# Varying an antibody Fv against a nitrite transporter

The target was a nitrite transporter from Pseudomonadaceae, or possibly one domain of it.

Target sequence: MNIDKYTLGAYVEGGRLWPHVDCYGLVLEVRRDLGLPDWPEWAEMRKADGGFARACEEMIQTSVTRCAAEHGAVAAAYRGRVQDHVAIVLEVAGALEVLEINPKRNVSLTPLRRFERRFSRVEYYR

The binder was an antibody Fv with a heavy chain (HC) and a light chain (LC).

Starting sequences: VH: EVQLVQSGAEVKKPGASVKVSCKASGYTIKFYLMHWVRQAPGQGLEWIGYIYPGEDLTTYRRKFQGRVTMTADTSTSTVYMELSSLRSEDTAVYYCARRISLLRDNGRSYWGQGTLVTVSS VL: DVQVTQSPSSLSASVGDRVTITCRSSQSSDDDNINNDLSWYLHKPGKAPQLLIYEVSKRASGVPDRFSGSGSGTDFTLTISSLQPEDFATYYCQQDYAGKWTFGQGTKVEIK

Backbone model:
Amino acid sequence: MNIDKYTLGAYVEGGRLWPHVDCYGLVLEVRRDLGLPDWPEWAEMRKADGGFARACEEMIQTSVTRCAAEHGAVAAAYRGRVQDHVAIVLEVAGALEVLEINPKRNVSLTPLRRFERRFSRVEYYR
Amino acid sequence: EVQLVQSGAEVKKPGASVKVSCKASGYTIKFYLMHWVRQAPGQGLEWIGYIYPGEDLTTYRRKFQGRVTMTADTSTSTVYMELSSLRSEDTAVYYCARRISLLRDNGRSYWGQGTLVTVSS
Amino acid sequence: DVQVTQSPSSLSASVGDRVTITCRSSQSSDDDNINNDLSWYLHKPGKAPQLLIYEVSKRASGVPDRFSGSGSGTDFTLTISSLQPEDFATYYCQQDYAGKWTFGQGTKVEIK
């Protein structure tokens, strides 16, 4: 998979319009590029007020299937009981890597196990 | 193999426009940024901007905003840079360059041979 | 906008000398960030720029091992361990931040 497009990303809280996206906006853009079904945009959801976590919980209960870490899987990352970050798993040069966007660091690509060590728990969905 | 072949040298008068082409072969242009860089006589390398053909995204250095337009024709694998309202200070060699891919280029970079644009009265 | 400053602007050296060129950027870089890359180029009159170092320290294909790059954060160095006659050129550091390129002002290396 060619990932050079994603190096253009710039973090914007609540962003949904490429290349200005937040963590979920990046996931949506990558899913579109992979030809996967669209997920809700949740344009007004933010981490700080808990709206993002509530939207993610609803989606997990109704629309998505839990899976192993695999190419195209969405990584739902938890700190304690709160889900506060999402990223996407890509197979890159024969290895699973996690593509994510954060304030300040912007776009990064991290080996799967290193990504997992940053959180108390990571779950994968398709 | 990847190659970038640019159009030939041009001589223009002040106030005119120039359109330089960069024909790419050996890869699909819509998946890669194409940059334009120039060097005026006695000066350093100066970035002009990029085009990402696959998303119709362009970004220009502020000093060229309003005078430069970059376009791409994916059917001919050609990227264009047009600079308008030319001044004598725009005399330079203009290069196209593909951005280094993180995963595919293995430490190779690709630059066009350069196009001399001379602006004189 | 990213600012990139090179030092020195020029230098003279003899064949066999160790040469060091430094580059300071206003934008920090690290290993995992994929939209921020620091490179070094060699440029001779009449030729396209030639990539020497990418991703701070990785030598480009075909580049002799006398060329090395190092650095982290905002401070970066190109080192030529034993200068050769063909190494007289102007050297540029270049930062790619989210597709925007910034070149240093260049360092002209002259052979005595």

The site comprised the target's N-terminal region, including helix residues Asp4 to Leu8, and a loop and strand running from Arg105 to Leu109. Numbering is sequential along each chain, and residues without an HC or LC prefix belong to the target. All structures and outcomes here were computed, not measured.

## Step 1. HC Leu33Ile

The HC Leu33Ile variant's predicted affinity was far higher than that of the starting design, and it became the incumbent. Both side chains packed against Leu8. Isoleucine branches closer to the backbone and may have fitted this surface better, but the contacts did not explain so large a gain. Elsewhere, LC Tyr97 even lost its hydrogen bond to Asn106.

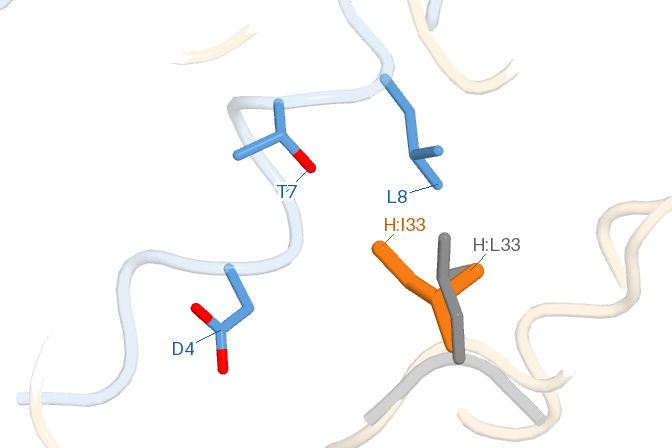
HC Leu33Ile is shown with the old side chain in gray, the new in orange, and target Asp4, Thr7 and Leu8 in blue. Only one of the repeated predictions is pictured each time, with dashes for its possible hydrogen bonds; the discussion ignores those that don't recur across predictions.

## Step 2. LC Asp30Gly + LC Gly99Ala

LC Asp30Gly + LC Gly99Ala was a large loss for predicted binding. Glycine gave up the salt bridge from LC Asp30 to Arg105, while LC position 99 only grazed Thr7 and Leu8, as before. The missing charge pair was a plausible cause, although neither change was tested alone.

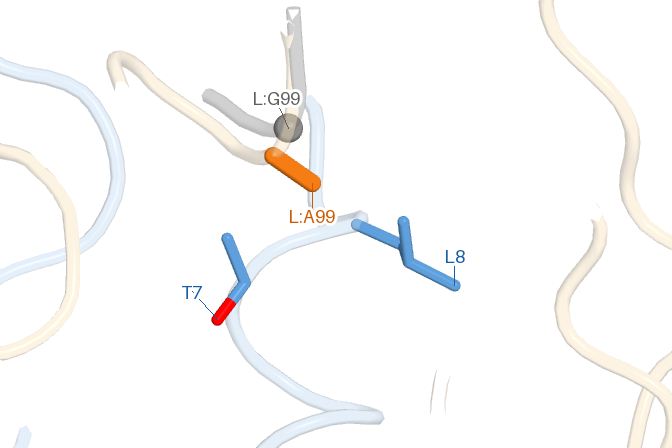
LC Gly99Ala appears near target Thr7 and Leu8, with the old binder laid onto the new pose.

## Step 3. HC Leu57Glu + LC Asp30Glu

With HC Leu57Glu + LC Asp30Glu, the binder was predicted to grip far less well. In the incumbent, HC Leu57 rested on Pro19 and LC Asp30 paired with Arg105. The variant could not be placed reliably, so a penalty for putting charge against the nonpolar proline ring remained a conjecture.

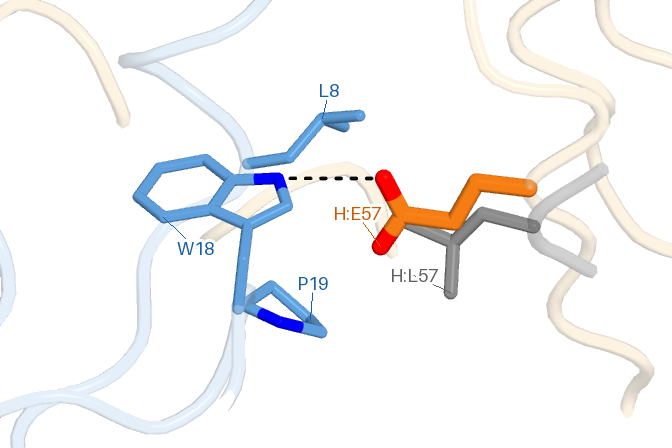
HC Leu57Glu is shown with target Leu8, Trp18 and Pro19.

## Step 4. HC Ile33Tyr + HC Ile100Lys

According to the model, HC Ile33Tyr + HC Ile100Lys greatly decreased binding. HC Ile33 had packed against Leu8, whereas HC Ile100 had made no lasting target contact. No dependable pose emerged. Tyrosine may have been too bulky, or lysine may have disturbed its own loop.

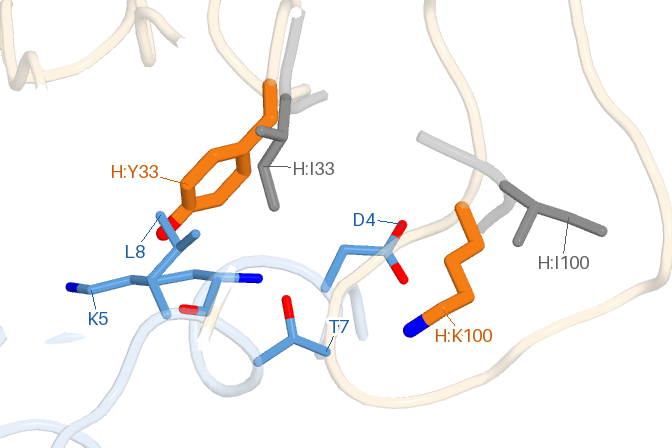
HC Ile33Tyr + HC Ile100Lys is overlaid on the earlier pose, with target Asp4, Lys5, Thr7 and Leu8.

## Step 5. HC Ile33Trp + LC Asn33Val

Taken as a pair, HC Ile33Trp + LC Asn33Val appeared to strongly disfavor modelled binding. The variant's placement was again uncertain. A large ring may have crowded Leu8, but valine's side chain also could not reproduce the hydrogen bond from LC Asn33 to the Arg105 backbone.

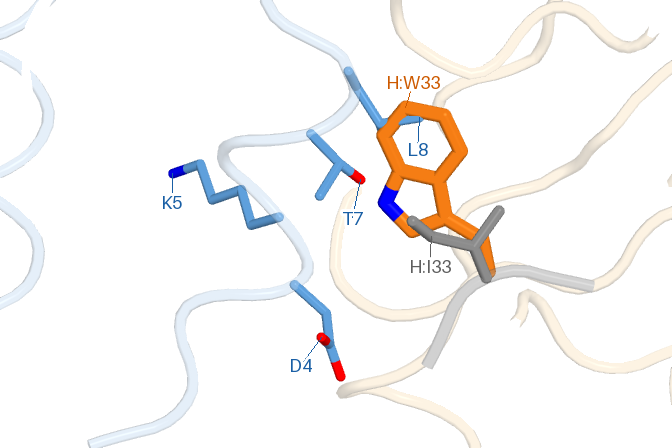
HC Ile33Trp is overlaid on the earlier pose, with target Asp4, Lys5, Thr7 and Leu8.

## Step 6. HC Phe31Asp + LC Asn33Ser

Once HC Phe31Asp + LC Asn33Ser was in the sequence, predicted affinity was higher, and both changes joined the incumbent. HC position 31 kept its backbone hydrogen bond to Asn2. LC Ser33 bonded to the backbones of both Arg105 and Val107, and LC Asp30 gained packing against Arg105. The shorter side chain may have let the loop settle closer, though the credit could not be assigned to either change.

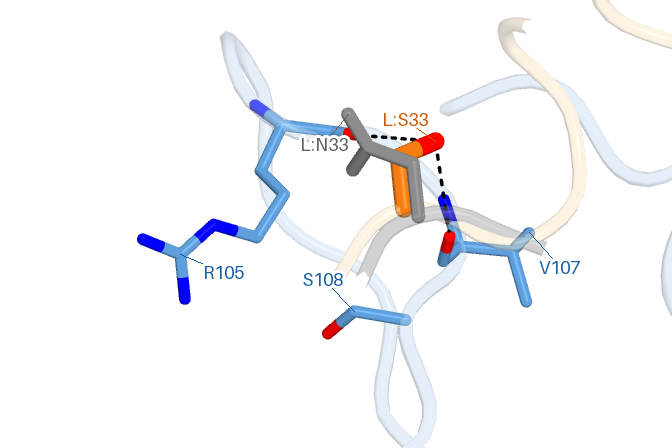
LC Asn33Ser is shown with target Arg105, Val107 and Ser108.

## Step 7. HC Tyr50Val + LC Ala98Leu

The HC Tyr50Val + LC Ala98Leu variant's computed affinity was lower than the incumbent's. Valine scarcely reached Leu8, against which tyrosine had packed. LC Leu98 gained packing against Asn106, but HC Ser101 and HC Leu102 lost hydrogen bonds to Asp4. The new contacts, including some to Asp4, apparently did not offset the losses.

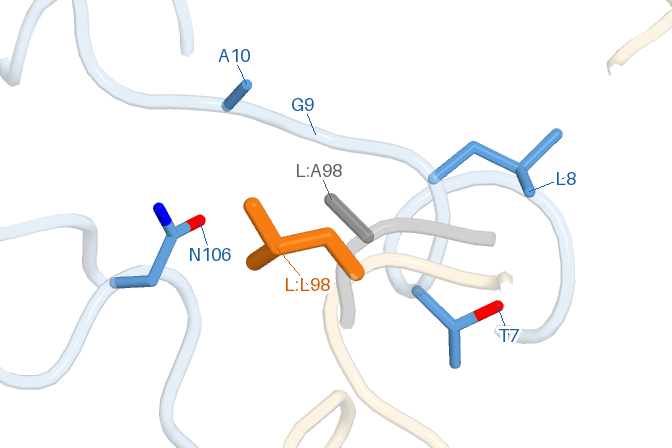
LC Ala98Leu is shown with target Thr7 to Ala10 and Asn106.

## Step 8. HC Glu55Gly + LC Asn35Phe

HC Glu55Gly + LC Asn35Phe was a severe loss for predicted binding. Glycine removed a salt bridge to Lys5. Phenylalanine still lay against Thr7 and Val107 but lacked asparagine's hydrogen bonds to the backbones of Thr7, Gly9 and Val107. Either loss of polar contacts could have mattered.

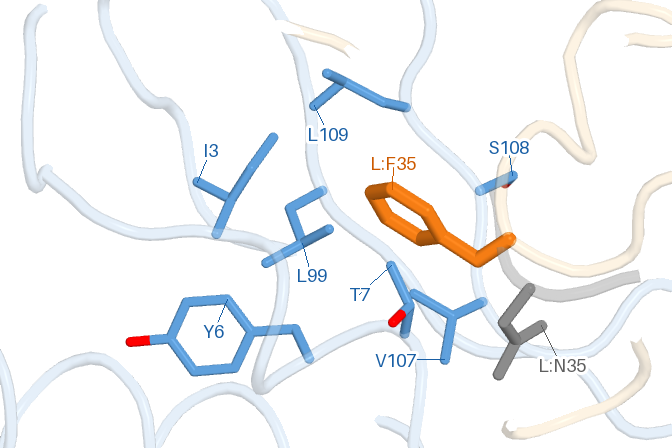
LC Asn35Phe appears among target residues including Tyr6, Thr7, Val107 and Leu109.

## Step 9. LC Tyr97Asn + LC Gly99Arg

With LC Tyr97Asn + LC Gly99Arg, the modelled grip was far weaker. Asparagine gave up tyrosine's packing against Asn106. Arginine formed a salt bridge with Asp4, but the pose shifted and HC Ile33 no longer packed against Leu8. The new charge pair may have come at the expense of the surrounding fit.

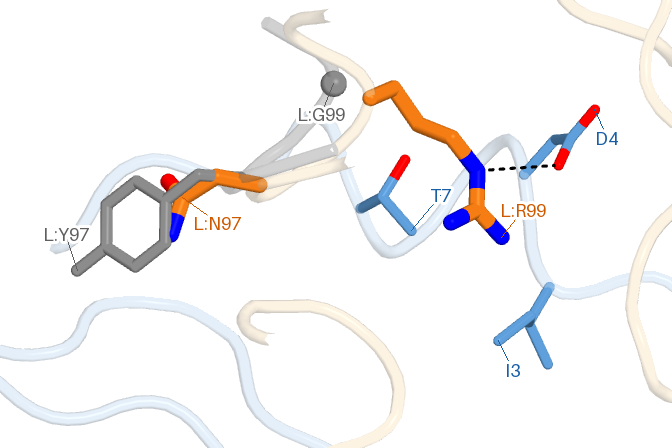
LC Tyr97Asn + LC Gly99Arg appears with target Ile3, Asp4 and Thr7, the old binder laid onto the new pose.

## Step 10. HC Asp31Asn + HC Ser101Asn

According to the model, HC Asp31Asn + HC Ser101Asn sharply decreased binding. Both positions kept their hydrogen bonds, to Asn2 and Asp4 respectively. However, HC Leu102 lost its contacts with Ile3 and Asp4, and HC Arg104 lost its salt bridge to Asp4. The larger HC Asn101 may have displaced its loop neighbors, though it was not tested alone.

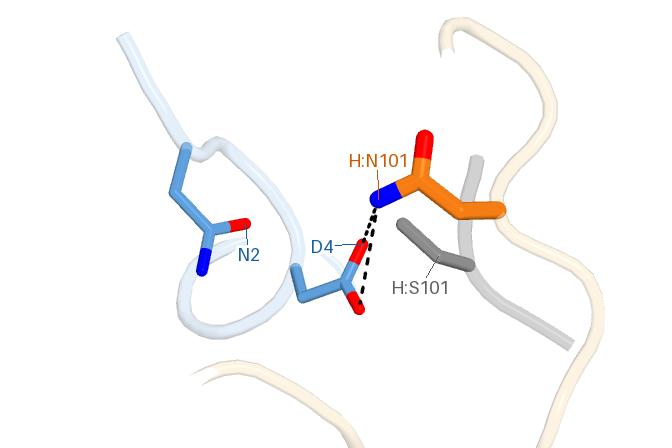
HC Ser101Asn is shown with target Asn2 and Asp4.

## Step 11. HC Leu57Asp

Taken on its own, HC Leu57Asp appeared to strongly disfavor predicted binding. Aspartate abandoned leucine's packing against Pro19 and merely brushed Leu8. This suggested a preference for a nonpolar side chain, consistent with the glutamate variant in step 3.

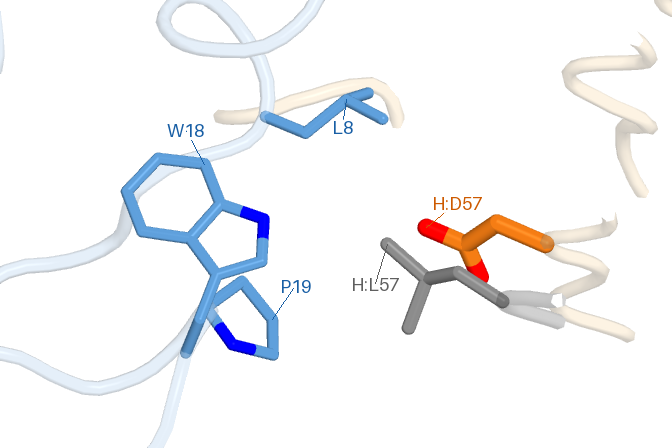
HC Leu57Asp is shown with target Leu8, Trp18 and Pro19.

## Step 12. LC Ile34Asn

Once LC Ile34Asn was in place, expected affinity was far lower. Isoleucine had packed against Thr7, Val107 and Leu109 and formed a main-chain hydrogen bond with Val107. Asparagine, similar in size but polar, held no stable contact. The position therefore seemed to be a hydrophobic anchor between helix and strand.

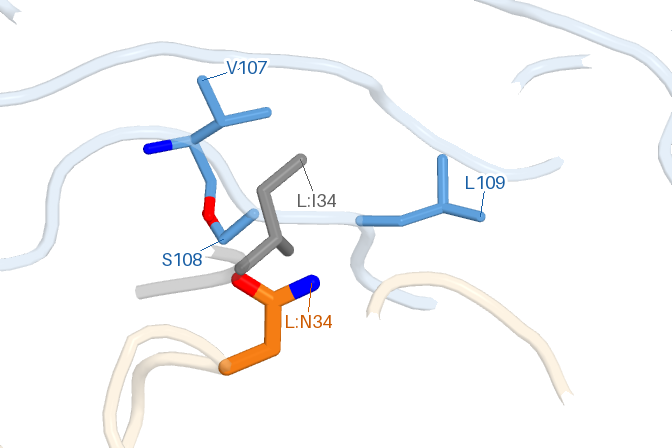
LC Ile34Asn appears with target Val107, Ser108 and Leu109, the old binder laid onto the new pose.

## Step 13. HC Glu55Asp + LC Asn35Ser

The HC Glu55Asp + LC Asn35Ser variant's predicted affinity was higher, and it became the incumbent. Aspartate kept the Lys5 salt bridge and stayed near Glu29, but was no longer close to the like charge of target Asp33. Serine gave up hydrogen bonds to Thr7 and Gly9 while bonding to Asn106 and the Val107 backbone. Less repulsion, a better fit to the strand, or both may have helped.

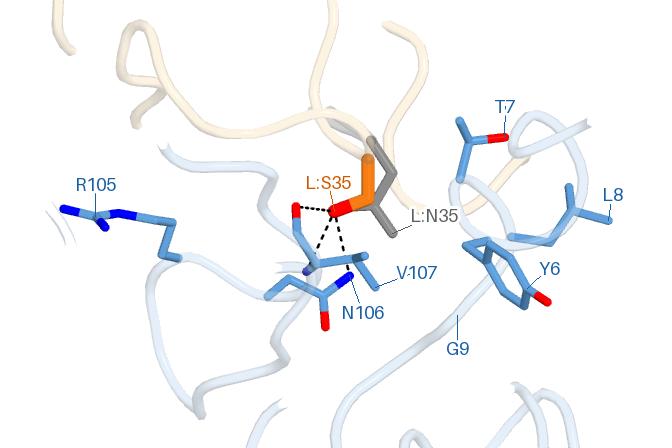
LC Asn35Ser is shown with target Tyr6 to Gly9 and Arg105 to Val107.

## Step 14. HC Arg104Gly + LC Ser35Lys

HC Arg104Gly + LC Ser35Lys was a large loss for computed binding. Glycine removed arginine's hydrogen bond to Asn2 and salt bridge to Asp4. Lysine lost serine's hydrogen bonds and only skimmed Thr7, Asn106 and Val107. Both halves of the site lost contacts, so either change could have been responsible.

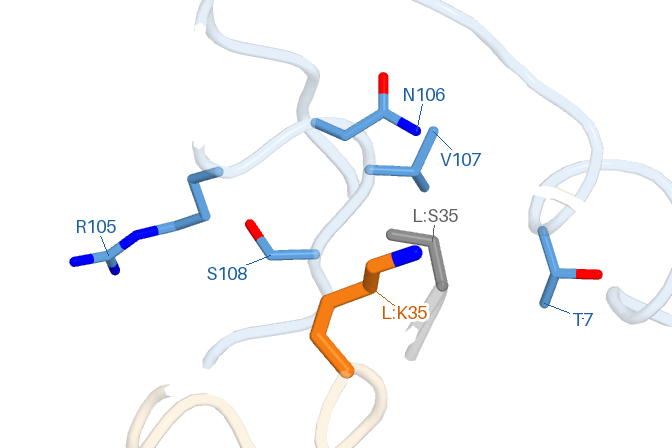
LC Ser35Lys appears with target Thr7 and Arg105 to Ser108, the old binder laid onto the new pose.

## The resulting design

The best design carried HC Phe31Asp + HC Leu33Ile + HC Glu55Asp + LC Asn33Ser + LC Asn35Ser. It was predicted to bind far better than the start, with a confidently modelled interface.

Final sequences: VH: EVQLVQSGAEVKKPGASVKVSCKASGYTIKDYIMHWVRQAPGQGLEWIGYIYPGDDLTTYRRKFQGRVTMTADTSTSTVYMELSSLRSEDTAVYYCARRISLLRDNGRSYWGQGTLVTVSS VL: DVQVTQSPSSLSASVGDRVTITCRSSQSSDDDSISNDLSWYLHKPGKAPQLLIYEVSKRASGVPDRFSGSGSGTDFTLTISSLQPEDFATYYCQQDYAGKWTFGQGTKVEIK

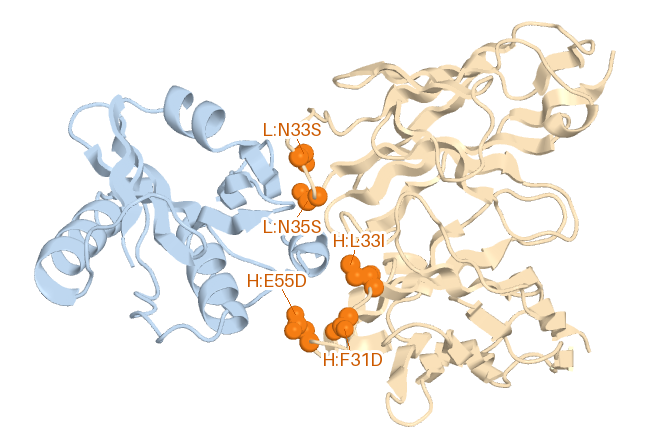
The whole complex is shown with the target in pale blue, the binder in pale orange, and side chains differing from the start as orange spheres.

The predictions favored nonpolar side chains at three positions tested singly: HC Ile33 against Leu8, HC Leu57 against Pro19, and LC Ile34 against Thr7 and Val107. Less direct evidence from paired changes supported aromatic packing by HC Tyr50 and LC Tyr97, and small hydrogen-bonding serines at HC 101, LC 33 and LC 35. It also supported complementary charges: HC Asp55 for Lys5, HC Arg104 for Asp4, and LC Asp30 for Arg105.

The predictions argued against an acid at HC 57 or a polar replacement at LC 34. More tentatively, they disfavored aromatic rings at HC 33, bulky side chains at LC 35, enlarging LC Gly99, and exchanging a salt-bridging residue for glycine.